Tuning a minibinder against a Deinococcus nucleoside deaminase

The target is a nucleoside deaminase from Deinococcus, or possibly one domain of it: MTWADLSPGWQAAWAQSWEAYQTGNIPVGAAIVDPAGAVLAVGRNRTREARQVQGVISGHDLAHAEVNALLALPELPHEVTQTLTLLTTVEPCPQCAGTLVMGPVRRLSYAAADPWAGSADLLRDHPYMSLKMEAVSRGPEEVSRAAATL

The starting design is a 91-residue minibinder: NLREDAREVIERLMEFARKYFTPEQVEHLEEAEEELLNSENDLEYPMSLLFFLHVFMLMLEDLRRYGGPGDYDSDEIFREFMDELREIARR

Here is the predicted structure of the unmutated complex.
Amino acid sequence: MTWADLSPGWQAAWAQSWEAYQTGNIPVGAAIVDPAGAVLAVGRNRTREARQVQGVISGHDLAHAEVNALLALPELPHEVTQTLTLLTTVEPCPQCAGTLVMGPVRRLSYAAADPWAGSADLLRDHPYMSLKMEAVSRGPEEVSRAAATL
Amino acid sequence: NLREDAREVIERLMEFARKYFTPEQVEHLEEAEEELLNSENDLEYPMSLLFFLHVFMLMLEDLRRYGGPGDYDSDEIFREFMDELREIARR
């Protein structure tokens, strides 16, 4: 298993997580991909940067990777957005689960389960939220094995 | 060499955690630390390190927001640790 074995979307998500780390933010990264694997948007945690609320959010407790990836996604027809997947390096928290449900992307894949703050169970089990999601899965398979024990 | 350079910092983070975090929080961190120490290749270790740091930083934020007086300095201590880890990551 090597970096080249990762899809472009997972590479983008992990690069965003690494950039968050390098800039002193919580190391979470996300990418939004189409069925062919093309990366349409990326986002990272920006909670510890200078405050901004235009185009991306930063310097704010809400400035999570998943939110910023969704904010960066251009406006697209429903036929397209319904096919997209959000990839994230860590199980989404309650905020990000809710943001995903209320946004246009209906597929989620997350790498590391988060037993402390993770809320992917809401996307599977909550009566309203589960209706909005077409898929909730784990990936990439090699990296999620390391994280699955947490 | 990332594994070796980061170990001292991780040990300092775990010392902090055992002093200030709840037993449940420490248990989750120890699980993340064990997974990090058991990672077997150059791809898995950086990803496990990022996950450990994610868990630690979430718990530190909770302590900072809801802890007693004096814990507000934790932002400076945390930033110092992150700068050290960033230095290691640039190698």

The site combines an aromatic stretch of target helix (Trp14, Trp18, Tyr21) with loops carrying Ile26, Pro27, Arg48, Asp61 and Trp116. The binder's third helix runs across it, with the second helix beside target Trp116 and the fourth beside target Tyr21. All structures and outcomes here come from computation, and no affinity has been measured.

What happens when binder Met57 goes to Glu and Asp75 to Trp? The methionine rests against target Asn25 and Ile26, and the aspartate forms a salt bridge with target Arg48. The pair is predicted to be strongly deleterious. No reliable pose emerges, but placing a charge against a nonpolar side chain and removing an ion pair are both plausible costs.

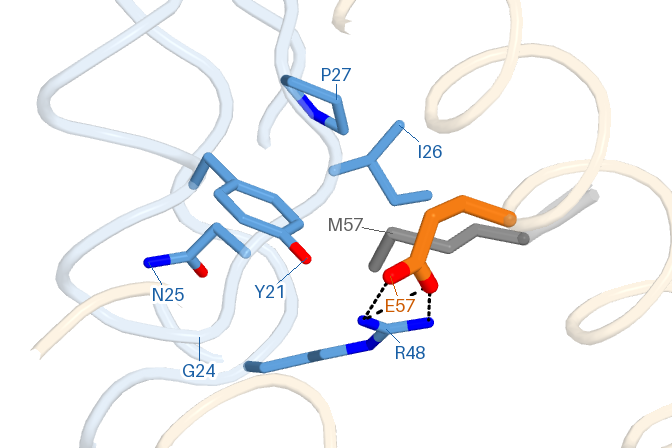
Met57 to Glu, with the old side chain gray, the new one orange, and target residues including Asn25 and Ile26 blue. Each close-up shows one of several predicted models, with close polar atoms joined by dashes; some don't hold up in repeat predictions, and the text doesn't count them.

How about Gln25 to Glu, Leu43 to Met and Glu61 to Arg? These binder residues contact target Trp116, the target's first three residues and target Arg48, respectively. This variant badly underperforms the starting design in silico. Its placement is uncertain, though turning a salt bridge into two facing arginines is a reasonable suspect.

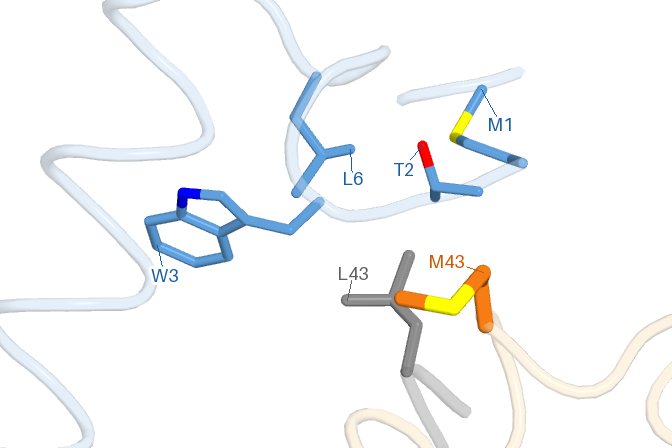
Leu43 to Met beside target Met1, Thr2, Trp3 and Leu6.

What does Pro46 to Phe do? This proline in the binder's third helix only grazes target Trp18. The mutation is expected to help, and the variant becomes the current lead. Phe46 lies against target Trp14 and Trp18, so it probably adds aromatic packing, and removing a proline may also steady the helix.

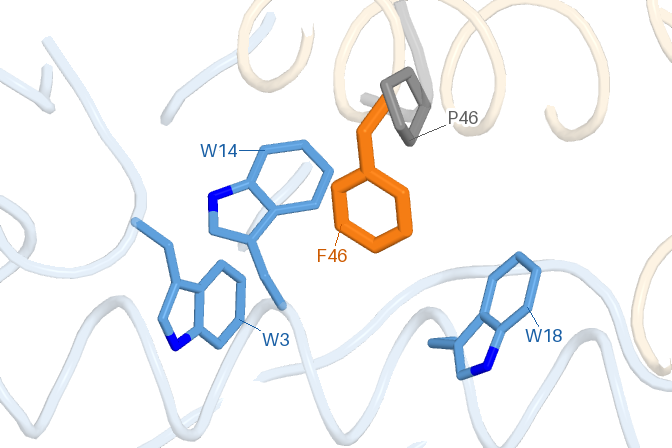
Pro46 to Phe with target Trp3, Trp14 and Trp18.

How do Gln25 to Met and Val55 to Leu fare together? Binder Gln25 leans on target Trp116, while Val55 has no consistent partner. The combination is predicted to be beneficial and is carried forward. Met25 stays on the tryptophan, Leu55 brushes it and target Asp114, and binder Leu58 and Asp62 now engage it too. A more hydrophobic surround likely suits the indole ring, though neither mutation can be credited alone.

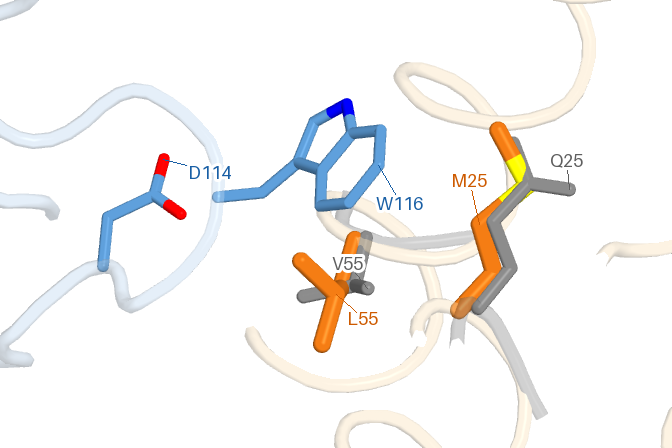
Gln25 to Met and Val55 to Leu near target Asp114 and Trp116.

Does Met59 to Leu matter? This third-helix methionine also sits against target Trp116. The swap is predicted to be neutral and is not kept. Leucine preserves the contact, suggesting that either nonpolar side chain can serve.

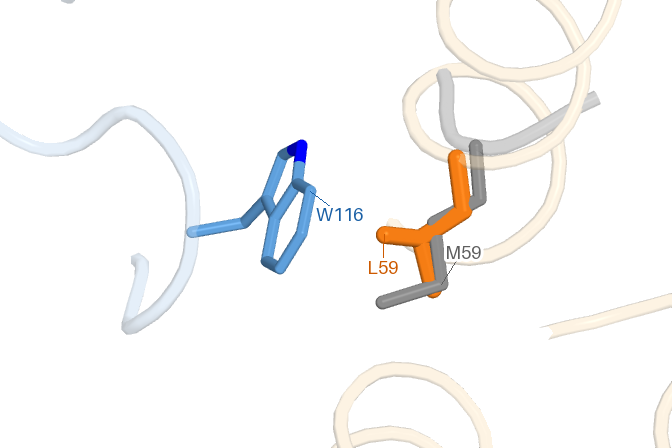
Met59 to Leu beside target Trp116.

What about Leu43 to His? In the current lead, this leucine nestles against target Met1, Thr2 and Leu6. The mutation is expected to hurt. Histidine gains a hydrogen bond to the backbone of target Met1 and meets Trp3, but leaves Leu6, while binder Phe46 loses target Trp14. The polar bond apparently cannot repay the lost hydrophobic packing.

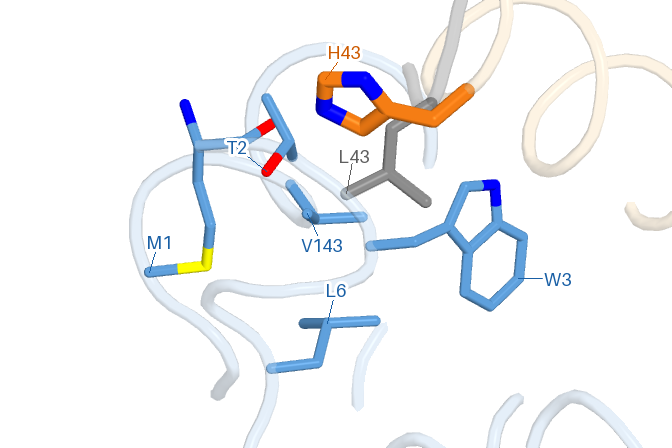
Leu43 to His with target Met1, Thr2, Trp3 and Leu6.

What if Leu43 goes to Tyr, with Glu61 to Gln and Phe78 to Met? Binder Leu43 covers the start of the target chain, Glu61 pairs with target Arg48, and Phe78 lies along that arginine. The variant underperforms in silico. Tyr43 still reaches target Met1 and Leu6, but the salt bridge disappears and Met78 hardly meets the arginine. Binder Phe46 and Leu50 also lose target Trp14 and Trp18, respectively, so both charge and packing may contribute.

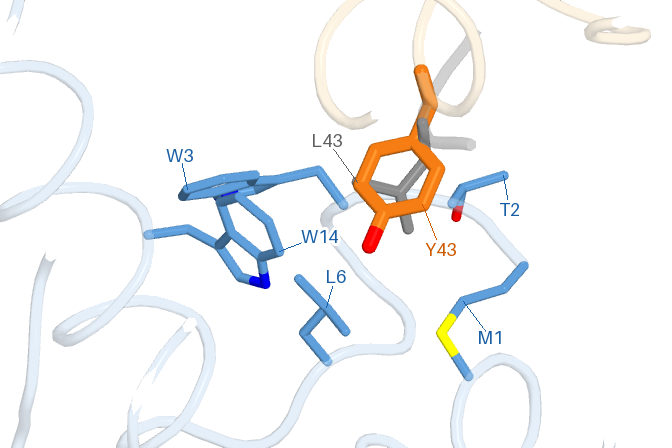
Leu43 to Tyr near target Met1, Trp3, Leu6 and Trp14.

How does His28 to Ile compare? From the binder's second helix, the histidine contacts target Pro115 and Trp116. The predicted result is essentially unchanged, and the current lead stands. Isoleucine touches the same residues, so this contact seems not to require histidine's polar ring.

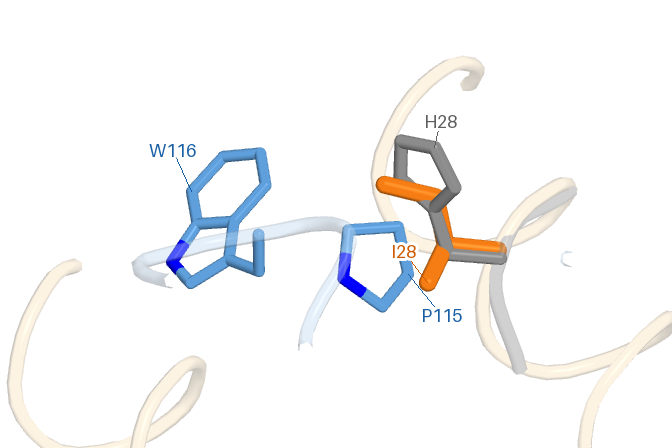
His28 to Ile beside target Pro115 and Trp116.

And Glu24 to Ile, one helical turn away? The glutamate lies against target Trp116. This is expected neither to help nor to hurt, and Glu24 stays. Isoleucine only skims the ring, so its extra hydrophobicity probably goes unused.

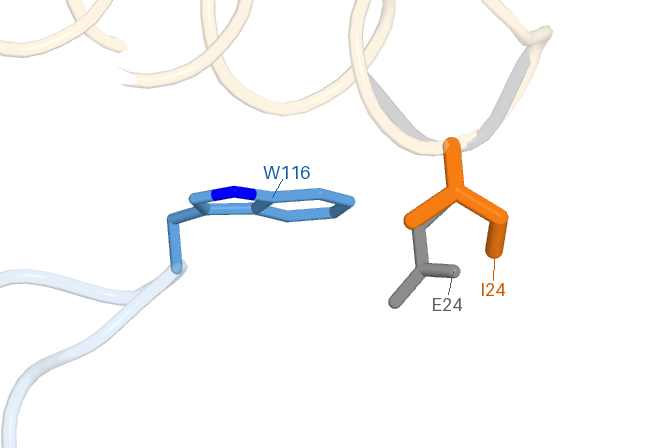
Glu24 to Ile next to target Trp116.

What comes of Phe78 to Ser, Met82 to Arg and Arg86 to Leu, all in the binder's fourth helix? Phe78 contacts target Arg48, Met82 target Gly24, and Arg86 target Tyr21 and Gln22. The variant outperforms the current lead in silico and replaces it. Arg82 spans target Tyr21 and Gly24, Leu86 meets target Trp18 and Gln22, and Ser78 largely withdraws. Better coverage of the aromatic rings may explain the gain, as may binder Arg64 no longer sitting near the similarly charged target Arg48.

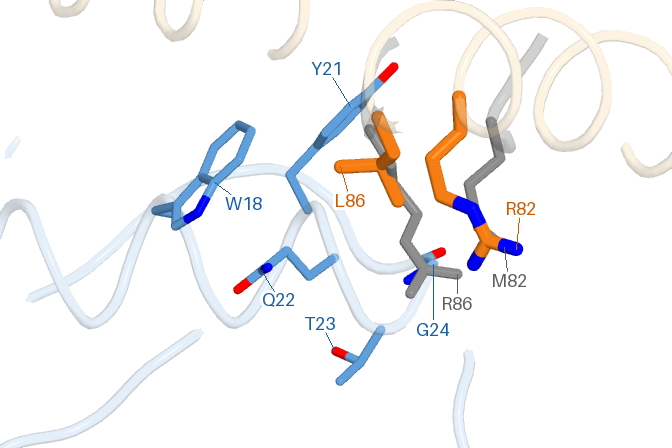
Arg86 to Leu and Met82 to Arg with target Trp18, Tyr21, Gln22 and Gly24.

What does Arg82 to Ser do on its own? The arginine lies across target Tyr21 and Gly24. The change is predicted to be deleterious. Serine makes no lasting contact, and binder Met57 loses target Tyr21, although binder Leu50 picks it up. This position likely needs a long side chain to reach the target.

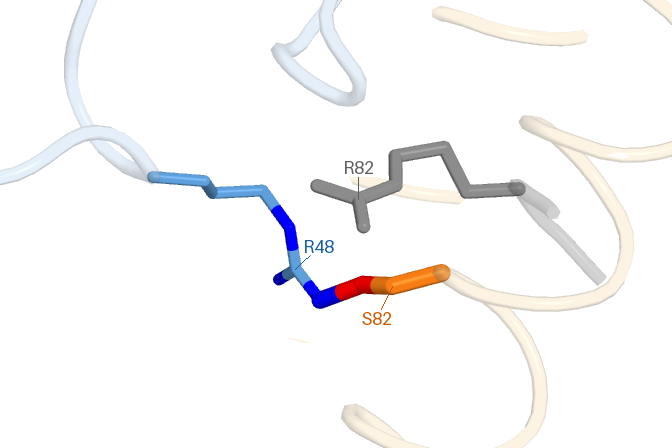
Arg82 to Ser with target Arg48, the old binder overlaid on the new pose.

How do Phe46 to Tyr and Leu50 to Tyr perform? Both binder residues touch target Trp14 and Trp18, and Leu50 also reaches target Ser17 and Pro27. Together the mutations are expected to hurt. Tyr46 loses steady contact, and Tyr50 retains only the tryptophans. The added bulk and hydroxyl groups may fit poorly in this closely packed patch.

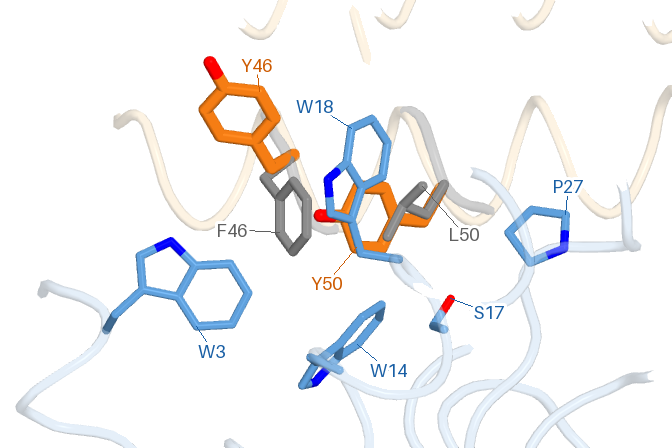
Leu50 to Tyr and Phe46 to Tyr among target Trp14, Ser17, Trp18 and Pro27.

Does Leu85 to Ile make a difference? This fourth-helix leucine rests on target Tyr21. The mutation is predicted to be beneficial and joins the current lead. Isoleucine keeps the same partner while binder Phe46 loses target Trp14, so the contacts do not explain the gain.

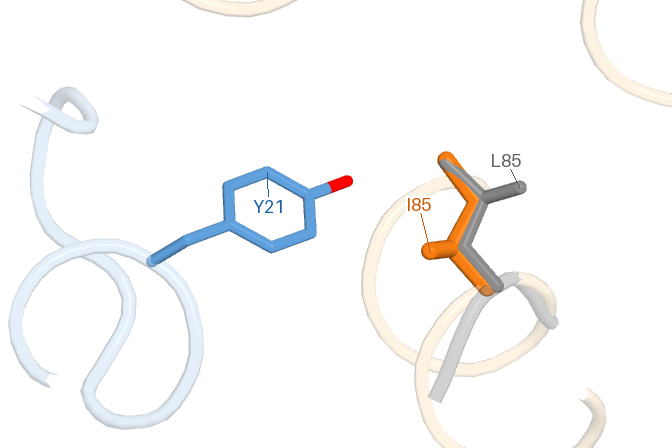
Leu85 to Ile beside target Tyr21.

What about combining Arg3 to Lys, His28 to Ile and Ala89 to Val? Binder Arg3 has no regular target contact, His28 meets target Pro115 and Trp116, and Ala89 meets target Trp18. The set is expected to help, and all three are kept. Every partner stays the same. Since Ile28 alone is neutral in an earlier background, valine's larger surface against the tryptophan is a plausible but unproven cause.

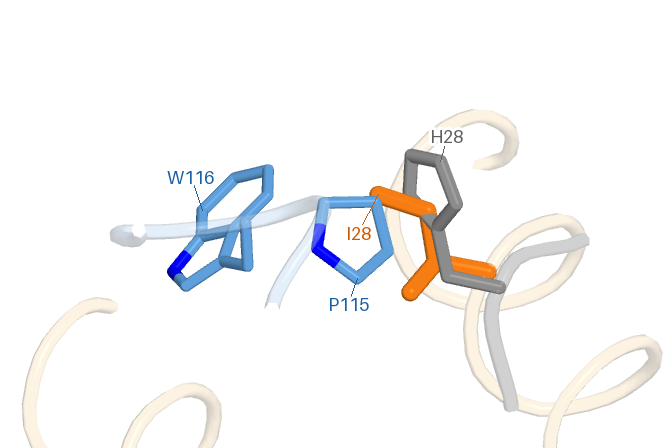
His28 to Ile with target Pro115 and Trp116.

What follows from Arg7 to Met, Leu58 to Thr and Met59 to Leu? Binder Arg7 is outside the interface, while Leu58 and Met59 both press on target Trp116. This variant underperforms in silico. Leu59 holds its contact, but Thr58 only brushes target Ile26 and Trp116, and binder Met57 loses target Asn25. Looser packing along these loops could be responsible.

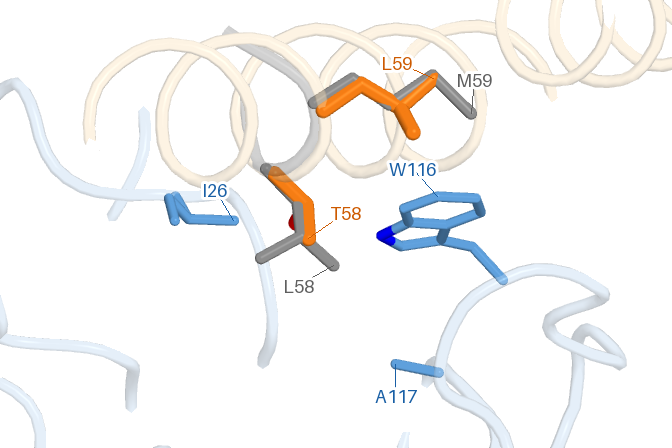
Leu58 to Thr and Met59 to Leu near target Ile26, Trp116 and Ala117.

How does Leu58 to Thr behave alone? Again it replaces a leucine lying against target Trp116. It is predicted to be neutral, and Leu58 is retained. Threonine makes the same glancing contacts, so the previous loss seems to involve the other mutations or their combination with this one.

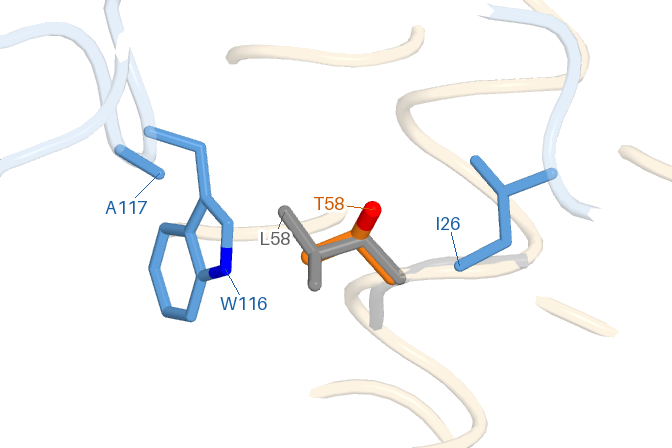
Leu58 to Thr with target Ile26, Trp116 and Ala117.

What happens with Leu53 to Val and Arg65 to Leu? In the binder's third helix, Leu53 contacts target Tyr21 and Arg65 forms a salt bridge with target Asp61. The pair is expected to hurt severely. Val53 keeps target Tyr21 and adds Pro27, but Leu65 finds no partner, and the bridge from binder Asp75 to target Arg48 also breaks. Lost charge pairing is the likelier cause, although the mutations are not tested separately.

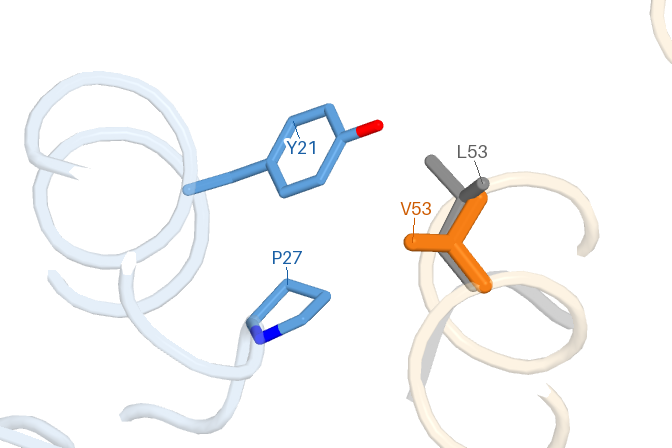
Leu53 to Val beside target Tyr21 and Pro27.

Where do Glu33 to Phe and Met59 to Leu leave the design? Binder Glu33, in the second helix, has no stable target contact, and Met59 touches target Trp116. The variant is predicted to be deleterious. The contacts are unchanged and offer no explanation. Phe33 may be poorly tolerated, or Leu59 may suit this background less than the earlier one.

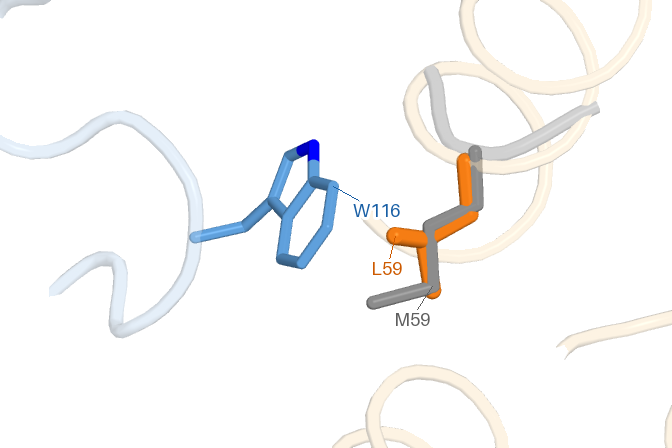
Met59 to Leu next to target Trp116.

The best design is therefore the variant that adds Lys3, Ile28 and Val89 to the earlier Phe46, Met25, Leu55, Ser78, Arg82, Leu86 and Ile85. It far outperforms the starting design in silico and has a confidently modelled interface.

Its sequence is: NLKEDAREVIERLMEFARKYFTPEMVEILEEAEEELLNSENDLEYFMSLLFFLHLFMLMLEDLRRYGGPGDYDSDEISREFRDEILEIVRR

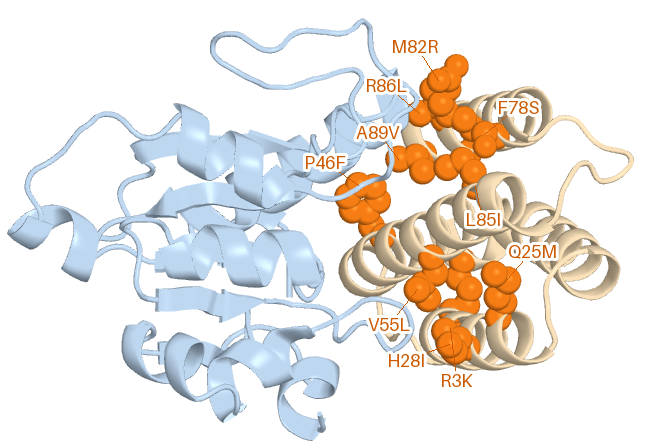
The final complex, with the target pale blue, the binder pale orange and side chains that differ from the start as orange spheres.

The predictions favor a binder that covers the target's aromatic residues with well-fitted nonpolar side chains. Binder Phe46, Leu50, Leu86 and Val89 gather around target Trp18, while binder Leu53, Met57, Ile85 and the long Arg82 cover target Tyr21. Binder Met25, Ile28, Leu58 and Met59 surround target Trp116, a patch that tolerates several single swaps. Binder Phe51 and His54 sit by target Val90 and Asp114, though no variant tests them.

The predictions also favor complementary charges, with binder Glu61 and Asp75 facing target Arg48 and binder Arg65 facing target Asp61. Every variant that replaces one of these fares worse, always alongside other mutations. Other binder changes that the predictions disfavor are histidine in place of Leu43, a short serine at position 82, and tyrosines at positions 46 and 50 together.